# Mutants of a minibinder against a gammaproteobacterial sulfotransferase

The target is a sulfotransferase from Gammaproteobacteria.

Target sequence: MAGMVPTGGSRDCLRPASGGSAPVSPPRVQFVIGGVQKGGTTALARYMAQHPDVRLPHGKEAHVFDAPSFDESWDVARVDAAYAPHFAGQPPGGVHGDATPIYMLHPLLVERIARYNPQMRWILLLRDPAERAISHFNMERRRGLEHWPLLPALLLERFRLSGHGDDFSDRSPLRTYSYRLRGDYVRQLDAIHAHFPAAQVKLLRSDRLRRAPQSCLEEIFDFLGLPPPRSPIDVAPVFEGGYRAPGPLLSGFVRWLFRRERRELARRYGIRF

Starting binder sequence: MSKEEKKDKRIKEILEFVPEEFHEMMEKVLKYIASKGGEKHLKALLEDFINLFPKEKKKVKKQLKELLK

A model of the two together, with the target as the first chain:
Amino acid sequence: MAGMVPTGGSRDCLRPASGGSAPVSPPRVQFVIGGVQKGGTTALARYMAQHPDVRLPHGKEAHVFDAPSFDESWDVARVDAAYAPHFAGQPPGGVHGDATPIYMLHPLLVERIARYNPQMRWILLLRDPAERAISHFNMERRRGLEHWPLLPALLLERFRLSGHGDDFSDRSPLRTYSYRLRGDYVRQLDAIHAHFPAAQVKLLRSDRLRRAPQSCLEEIFDFLGLPPPRSPIDVAPVFEGGYRAPGPLLSGFVRWLFRRERRELARRYGIRF
Amino acid sequence: MSKEEKKDKRIKEILEFVPEEFHEMMEKVLKYIASKGGEKHLKALLEDFINLFPKEKKKVKKQLKELLK
């Protein structure tokens, strides 16, 4: 009788997670707080994490789909594996999310998310695009990445982004100088709706989250199919860094610069800034 | 036309897209932009404005017709 030699071998690169747990499937991410940067996503993530059935990454922002190392050949299981360390040590079950605010910015990221989970739910905090751009500019100055004055940085943005439209490398012009690009909400929403029906996208105003956080959270938990939490959520304001507001002339010009984007958003989505 | 005259012409063309209340501030900003990147930056900005603000481009054309009456 001929002997059969099993083919195969285990490889150390596939070691199970430490801690001796029974094998379980990695969690599937079911929602994203996908934008907008400087729109209050840190506050929202902090509030939502208090719900006993919500799971968020340890660092808030997992950056799975925008990582320069993202491989287009990854199947769903491989993306689950990329997410798994971000949820390590959390209770089993619940609804898993990711609060990475760049995800709405680029159609490639939206497409990657759609391939991973066509049932993904999007939560988007929209802020007055002029206010968002100024907040973003001041953040990049504090980080030491922006050295230009405000108006030159805004006016020449397309020049600075030229050749970097798909450049997700760390500190790229796309990540750093996209002050106006991130404020074109209709373009970004059109890209999302090419893959996701309106029932899977929750739009909220950042100023509403600030003024009425409890009602926003009620809508969000309902949107995720979650019951209201038994204990009150602590909605103390989350400070995201200070900066001196520009004077009325400068602020007025930046608002004027975004007049087309504001008009289109109001016309297409009924959201007025 | 001198290099400075080309820059001044580009600045005037860009200002045609901008409301008059911002002109003093914007002229200073455009001169700063030109001092750092020359006419290349002004041309890129003008092309951006033309593509983003076609209504204002038509306004400039209408203003030129009024001057020729």

All structures and effects described here are a model's predictions, and none has been checked by experiment.

## Helix 2 and the salt bridges

The first mutant combines V29D and E56V. The binder's Val29, in helix 2, rests against the target's Leu151 and Pro152, while its Glu56, in helix 4, forms a salt bridge with target Arg259. Predicted recognition of the target is far poorer than in the starting design, which is kept. The model cannot place this mutant with confidence. Burying a carboxylate against nonpolar side chains is probably costly, but the missing salt bridge could also contribute.

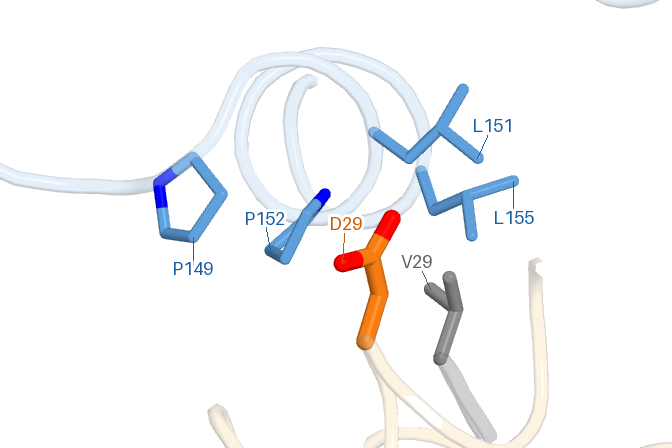
V29D beside target Leu151 and Pro152, with the old side chain in gray, the new one in orange and target residues in blue. Throughout, dashed lines are the polar contacts of just the one model drawn; some don't hold up in repeat predictions, and the text doesn't count them.

Next come F22D and H41F. The binder's Phe22, in helix 2, lies among target Leu249, Gly252, Phe253 and Trp256, and its His41, in helix 3, meets target Leu156 and Phe159. The pair is predicted to render the binder far less potent at binding than the starting design, and is dropped. No reliable bound arrangement emerges. A small, charged aspartate seems a poor substitute for a ring in such greasy surroundings, although its effect cannot be separated from that of H41F.

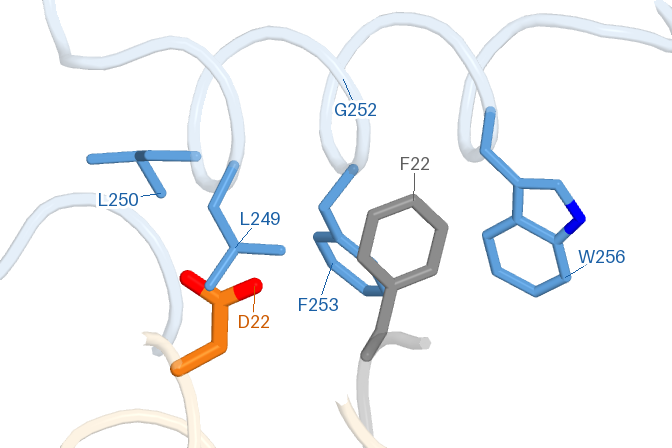
F22D, with the mutant laid onto the earlier design's pose, near target Leu249, Gly252, Phe253 and Trp256.

H41E and D48N both alter binder helix 3. His41 touches target Leu156 and Phe159, and the binder's Asp48 forms salt bridges with target Arg158 and Arg180. Compared with the starting design, this mutant shows a large loss of predicted affinity and is set aside. Its position on the target is uncertain. Asparagine has roughly the shape of aspartate without the charge, so it would hold the arginines less well, while glutamate brings a charge to a nonpolar patch. Either could explain the loss.

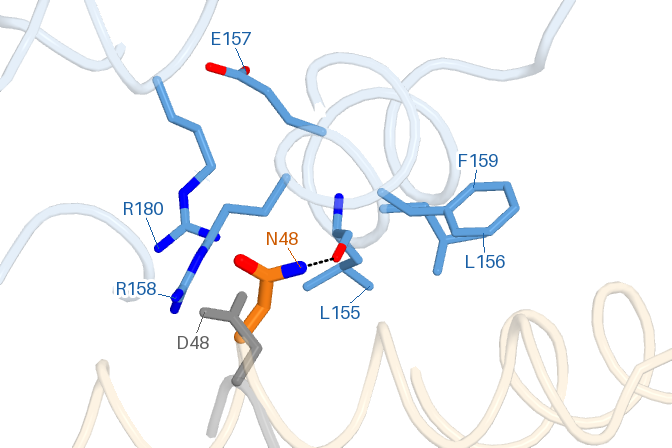
D48N with target Arg158, Arg180 and neighboring residues.

## The hydrophobic face and its edges

The next mutant carries F17M and M25L. The binder's Phe17, in helix 1, only grazes target Trp256, while its Met25, in helix 2, lies against target Leu151, Leu249, Leu250 and Phe253. Computed binding is tighter than for the starting design, making this the best design so far, and both replacements are carried forward. The new residues touch the same partners as the old ones, so the contacts do not explain the gain or show which replacement supplies it.

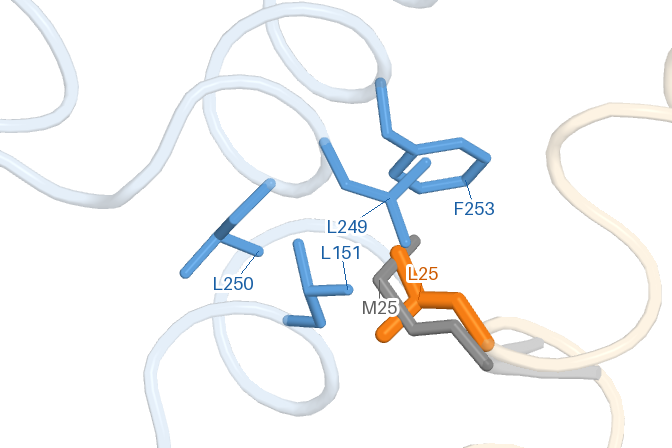
M25L among target Leu151, Leu249, Leu250 and Phe253.

F22K and M26L follow, both in binder helix 2. Phe22 occupies the patch around target Phe253 and Trp256, and binder Met26 reaches target Leu155 and Phe253. The model says the pair greatly weakens the interface relative to the best design so far, so neither is kept. It offers no trustworthy placement for the mutant. Charges of both signs at position 22 have now accompanied large losses, which suggests that this site needs a nonpolar side chain.

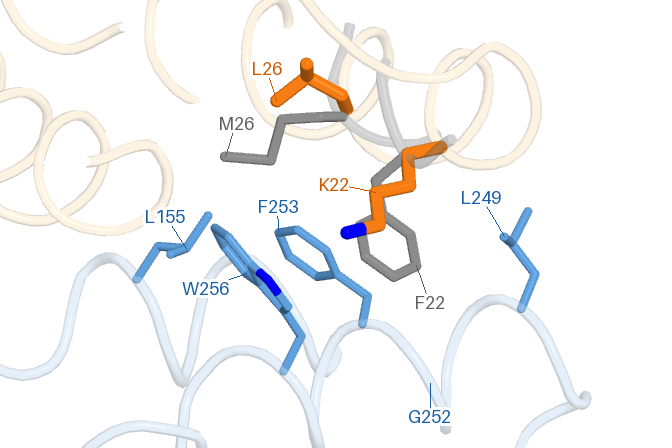
F22K and M26L with target Leu155, Leu249, Phe253 and Trp256.

Another mutant pairs V29H with F53W. In the best design so far, Val29 contacts target Leu151 and Pro152, and the binder's loop residue Phe53 leans on target Arg259. Modelled binding is far worse than that of the best design so far, which stands. Binder His29 keeps the same partners, while Trp53 lies against target Trp256 instead of Arg259. Both side chains have grown, so a poorer fit at either site is plausible.

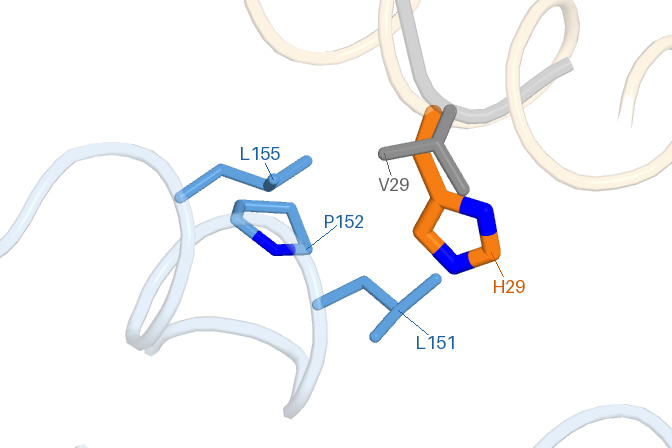
V29H beside target Leu151, Pro152 and Leu155.

L45I and K55E come next. The binder's Leu45, in helix 3, touches target Leu155, whereas its Lys55, in helix 4, has no lasting contact with the target. Predicted recognition improves over the best design so far, and later mutants are built on this one. Binder Ile45 reaches target Leu156 as well as Leu155, and Glu55 still has no regular partner. Elsewhere, binder Leu25 loses target Phe253, and binder Ile33 loses target Leu156. Isoleucine branches closer to the backbone and may fit the adjacent leucines better, but the charge reversal could also help through longer-range electrostatics.

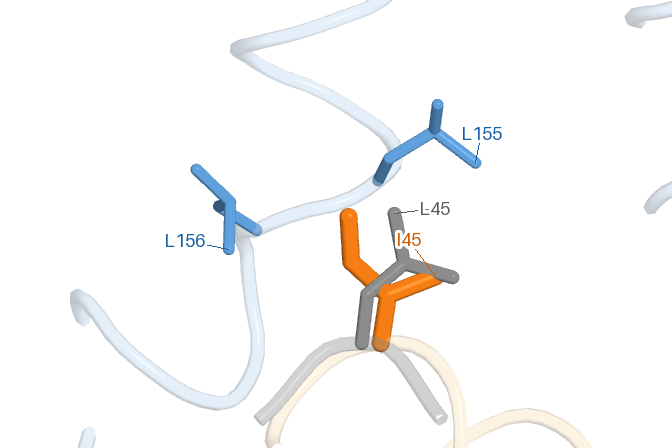
L45I with target Leu155 and Leu156.

## Helix 2 and the neighboring helices

L25M restores the binder's original methionine, here together with V29T. Leu25 touches target Leu151 and Leu249, and binder Val29 touches target Leu151 and Pro152. The pair is expected to leave the binder about as potent at binding as the best design so far, which is retained. Binder Met25 adds target Leu250 and Phe253, Thr29 keeps valine's partners, and binder Ile33 regains target Leu156. Threonine is uncharged and shaped like valine, which may be why it is tolerated where aspartate and histidine accompanied large losses.

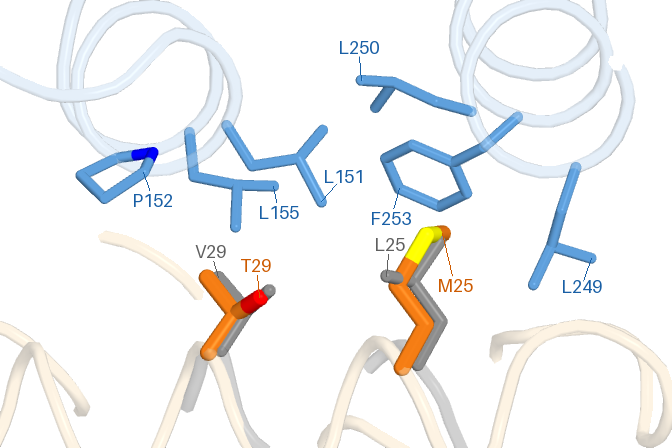
L25M and V29T with target Leu151, Pro152, Leu249, Leu250 and Phe253.

L25M is then paired with L64K. Binder Leu25 again starts against target Leu151 and Leu249, while Leu64, in binder helix 4, makes no consistent target contact. Compared with the best design so far, the mutant shows essentially no change in predicted affinity and is not adopted. Methionine again extends to target Leu250 and Phe253, and the lysine finds no partner. Touching more of the target apparently need not mean tighter predicted binding, perhaps because a flexible methionine pays a price for being held still.

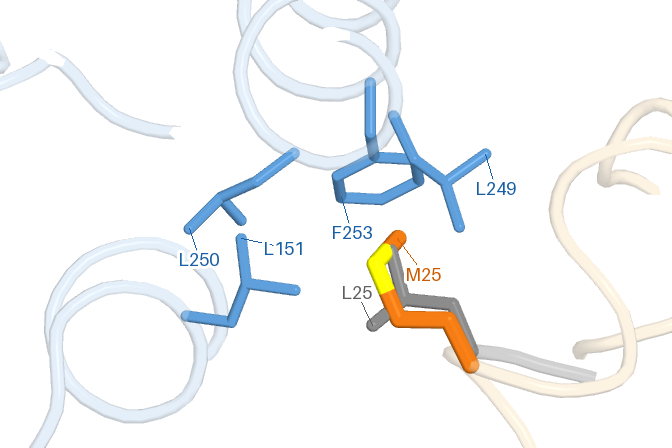
L25M among target Leu151, Leu249, Leu250 and Phe253.

The next mutant joins L25M to H41L. The binder's Leu25 borders target Leu151 and Leu249, and its His41 borders target Leu156 and Phe159. Computed binding is about unaltered, so the best design so far stays. Binder Met25 makes its wider contacts, Leu41 keeps histidine's partners, and binder Ile33 trades target Leu155 for Leu156. Position 41 therefore seems to supply mainly a surface to rest against, with no evident need for histidine's polar atoms.

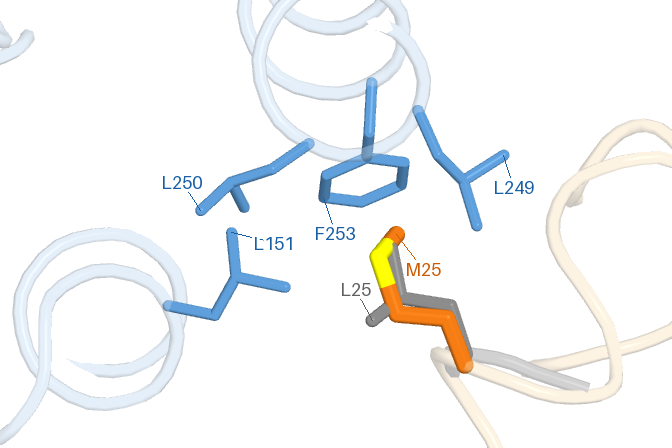
L25M with target Leu151, Leu249, Leu250 and Phe253.

M17L and F22M each exchange one nonpolar side chain for another. Binder Met17 just brushes target Trp256, and binder Phe22 spans target Leu249, Gly252, Phe253 and Trp256. The model says the pair weakens the interface relative to the best design so far, and it is discarded. Binder Leu17 remains marginal, while Met22 keeps target Phe253 and Trp256 but loses Leu249 and Gly252. A broad aromatic ring probably covers this patch better than a thin chain, though M17L may share responsibility.

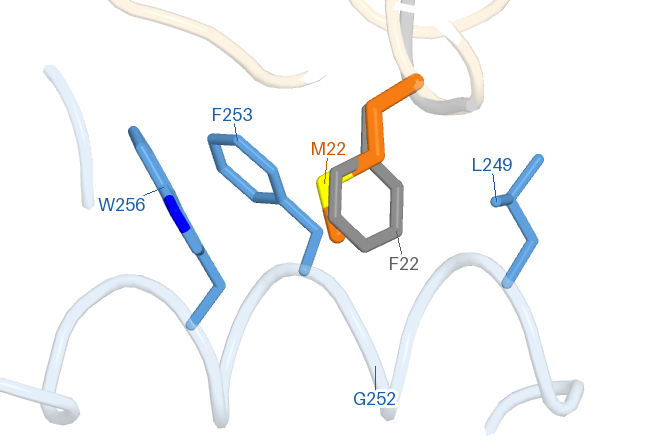
F22M near target Leu249, Gly252, Phe253 and Trp256.

L25M returns with N51D. Binder Leu25 contacts target Leu151 and Leu249, while Asn51, in binder helix 3, has no stable partner on the target. Predicted binding is on par with that of the best design so far, which remains in place. Methionine reaches target Leu250 and Phe253 as before, and binder Asp51 gains a salt bridge to target Arg158. That arginine already pairs with binder Asp48, so another carboxylate may add little once the cost of shedding water is paid.

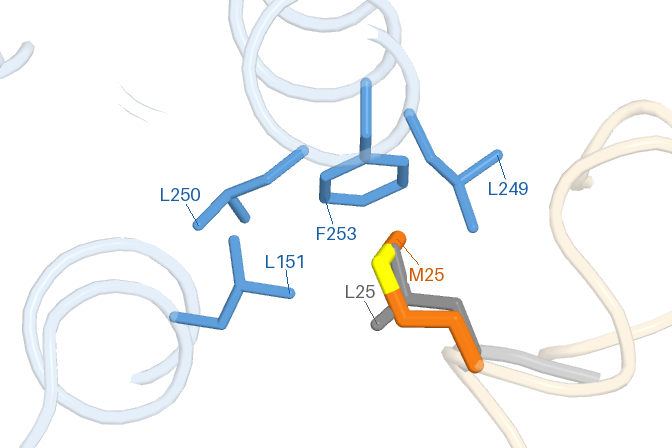
L25M beside target Leu151, Leu249, Leu250 and Phe253.

L25M and M26L swap adjacent binder residues. Leu25 meets target Leu151 and Leu249, and Met26 meets target Leu155 and Phe253. Predicted recognition is about equal to that of the best design so far, and the swap is not kept. Binder Met25 widens its reach again, Leu26 holds target Phe253 but loses Leu155, and binder Val18 picks up target Phe253. Tolerance of M26L here suggests that lysine was the main problem in the earlier mutant with F22K and M26L, although the backgrounds differ.

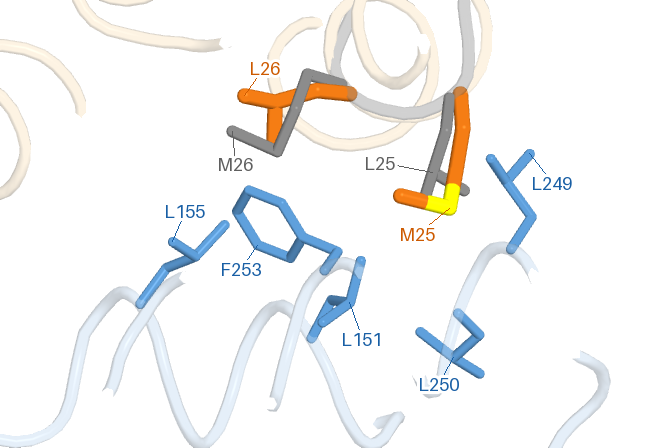
L25M and M26L with target Leu151, Leu155, Leu249, Leu250 and Phe253.

## Helix 3 and the following loop

H41V is combined with F53Y. The binder's His41 lies against target Leu156 and Phe159, and its Phe53 now touches target Trp256 and Arg259. The pair is predicted to make the binder far less potent at binding than the best design so far, and is dropped. Binder Val41 keeps target Leu156 but loses Phe159. Binder Tyr53 leaves target Trp256, lies along target Arg259 and Arg260, and hydrogen-bonds to target Arg180 and the backbone of target Leu257. Valine may be too short, and tyrosine's hydroxyl may draw the ring away from its hydrophobic partner. The new hydrogen bonds do not appear to compensate.

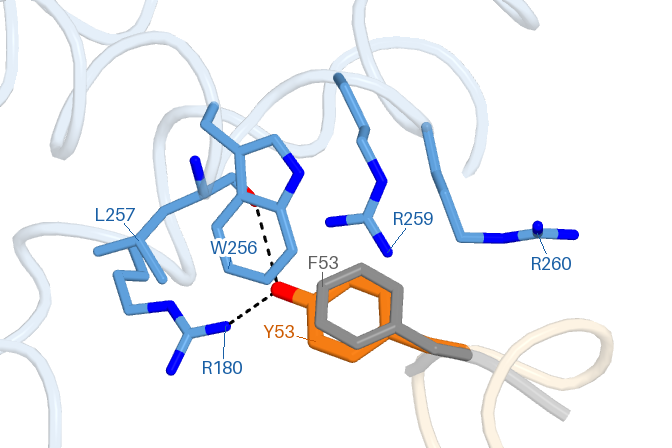
F53Y with target Arg180, Trp256, Leu257, Arg259 and Arg260.

## The whole interface

The best design overall carries F17M, M25L, L45I and K55E. Its interface is modelled with confidence, and it is predicted to bind far better than the starting design.

Final binder sequence: MSKEEKKDKRIKEILEMVPEEFHELMEKVLKYIASKGGEKHLKAILEDFINLFPEEKKKVKKQLKELLK

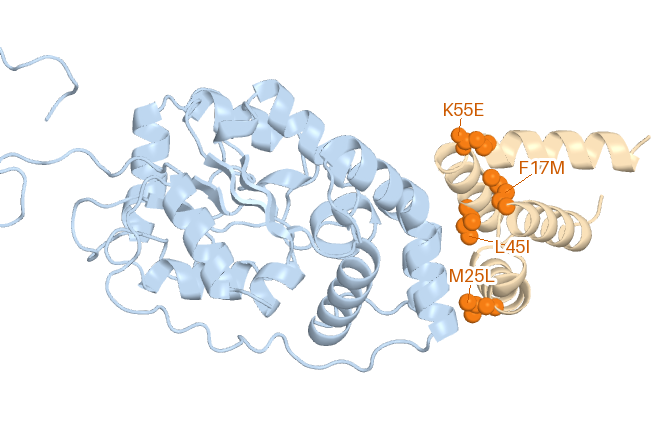
The final complex, with the target in pale blue, the binder in pale orange and side chains that differ from the start as orange spheres.

The predictions favor a binder whose helices 2 and 3 cover the target's nonpolar surface, from Leu151, Pro152, Leu155, Leu156 and Phe159 across to Leu249, Phe253 and Trp256. Because replacements always came in pairs, the preferences of single positions are inferences.

On the binder, the predictions favor phenylalanine at 22 and 53, a compact valine or threonine at 29, and histidine or leucine at 41, both of which reach target Phe159. They also favor keeping Asp48 opposite target Arg158 and Arg180. Leucine and methionine both seem acceptable at binder positions 25 and 26. The modelled gains come from Met17 with Leu25 and from Ile45 with Glu55, although restoring Met25 repeatedly makes little difference. The binder's Tyr32, Ile33 and Phe49 also line the interface but were never varied.

The binder changes to avoid, on these predictions, are a charge at 22, 29 or 41, loss of the ring at 22, a bulky residue at 29, a short one at 41, a neutral one at 48, and a larger or more polar ring at 53. An extra contact, salt bridge or hydrogen bond does not by itself promise tighter predicted binding.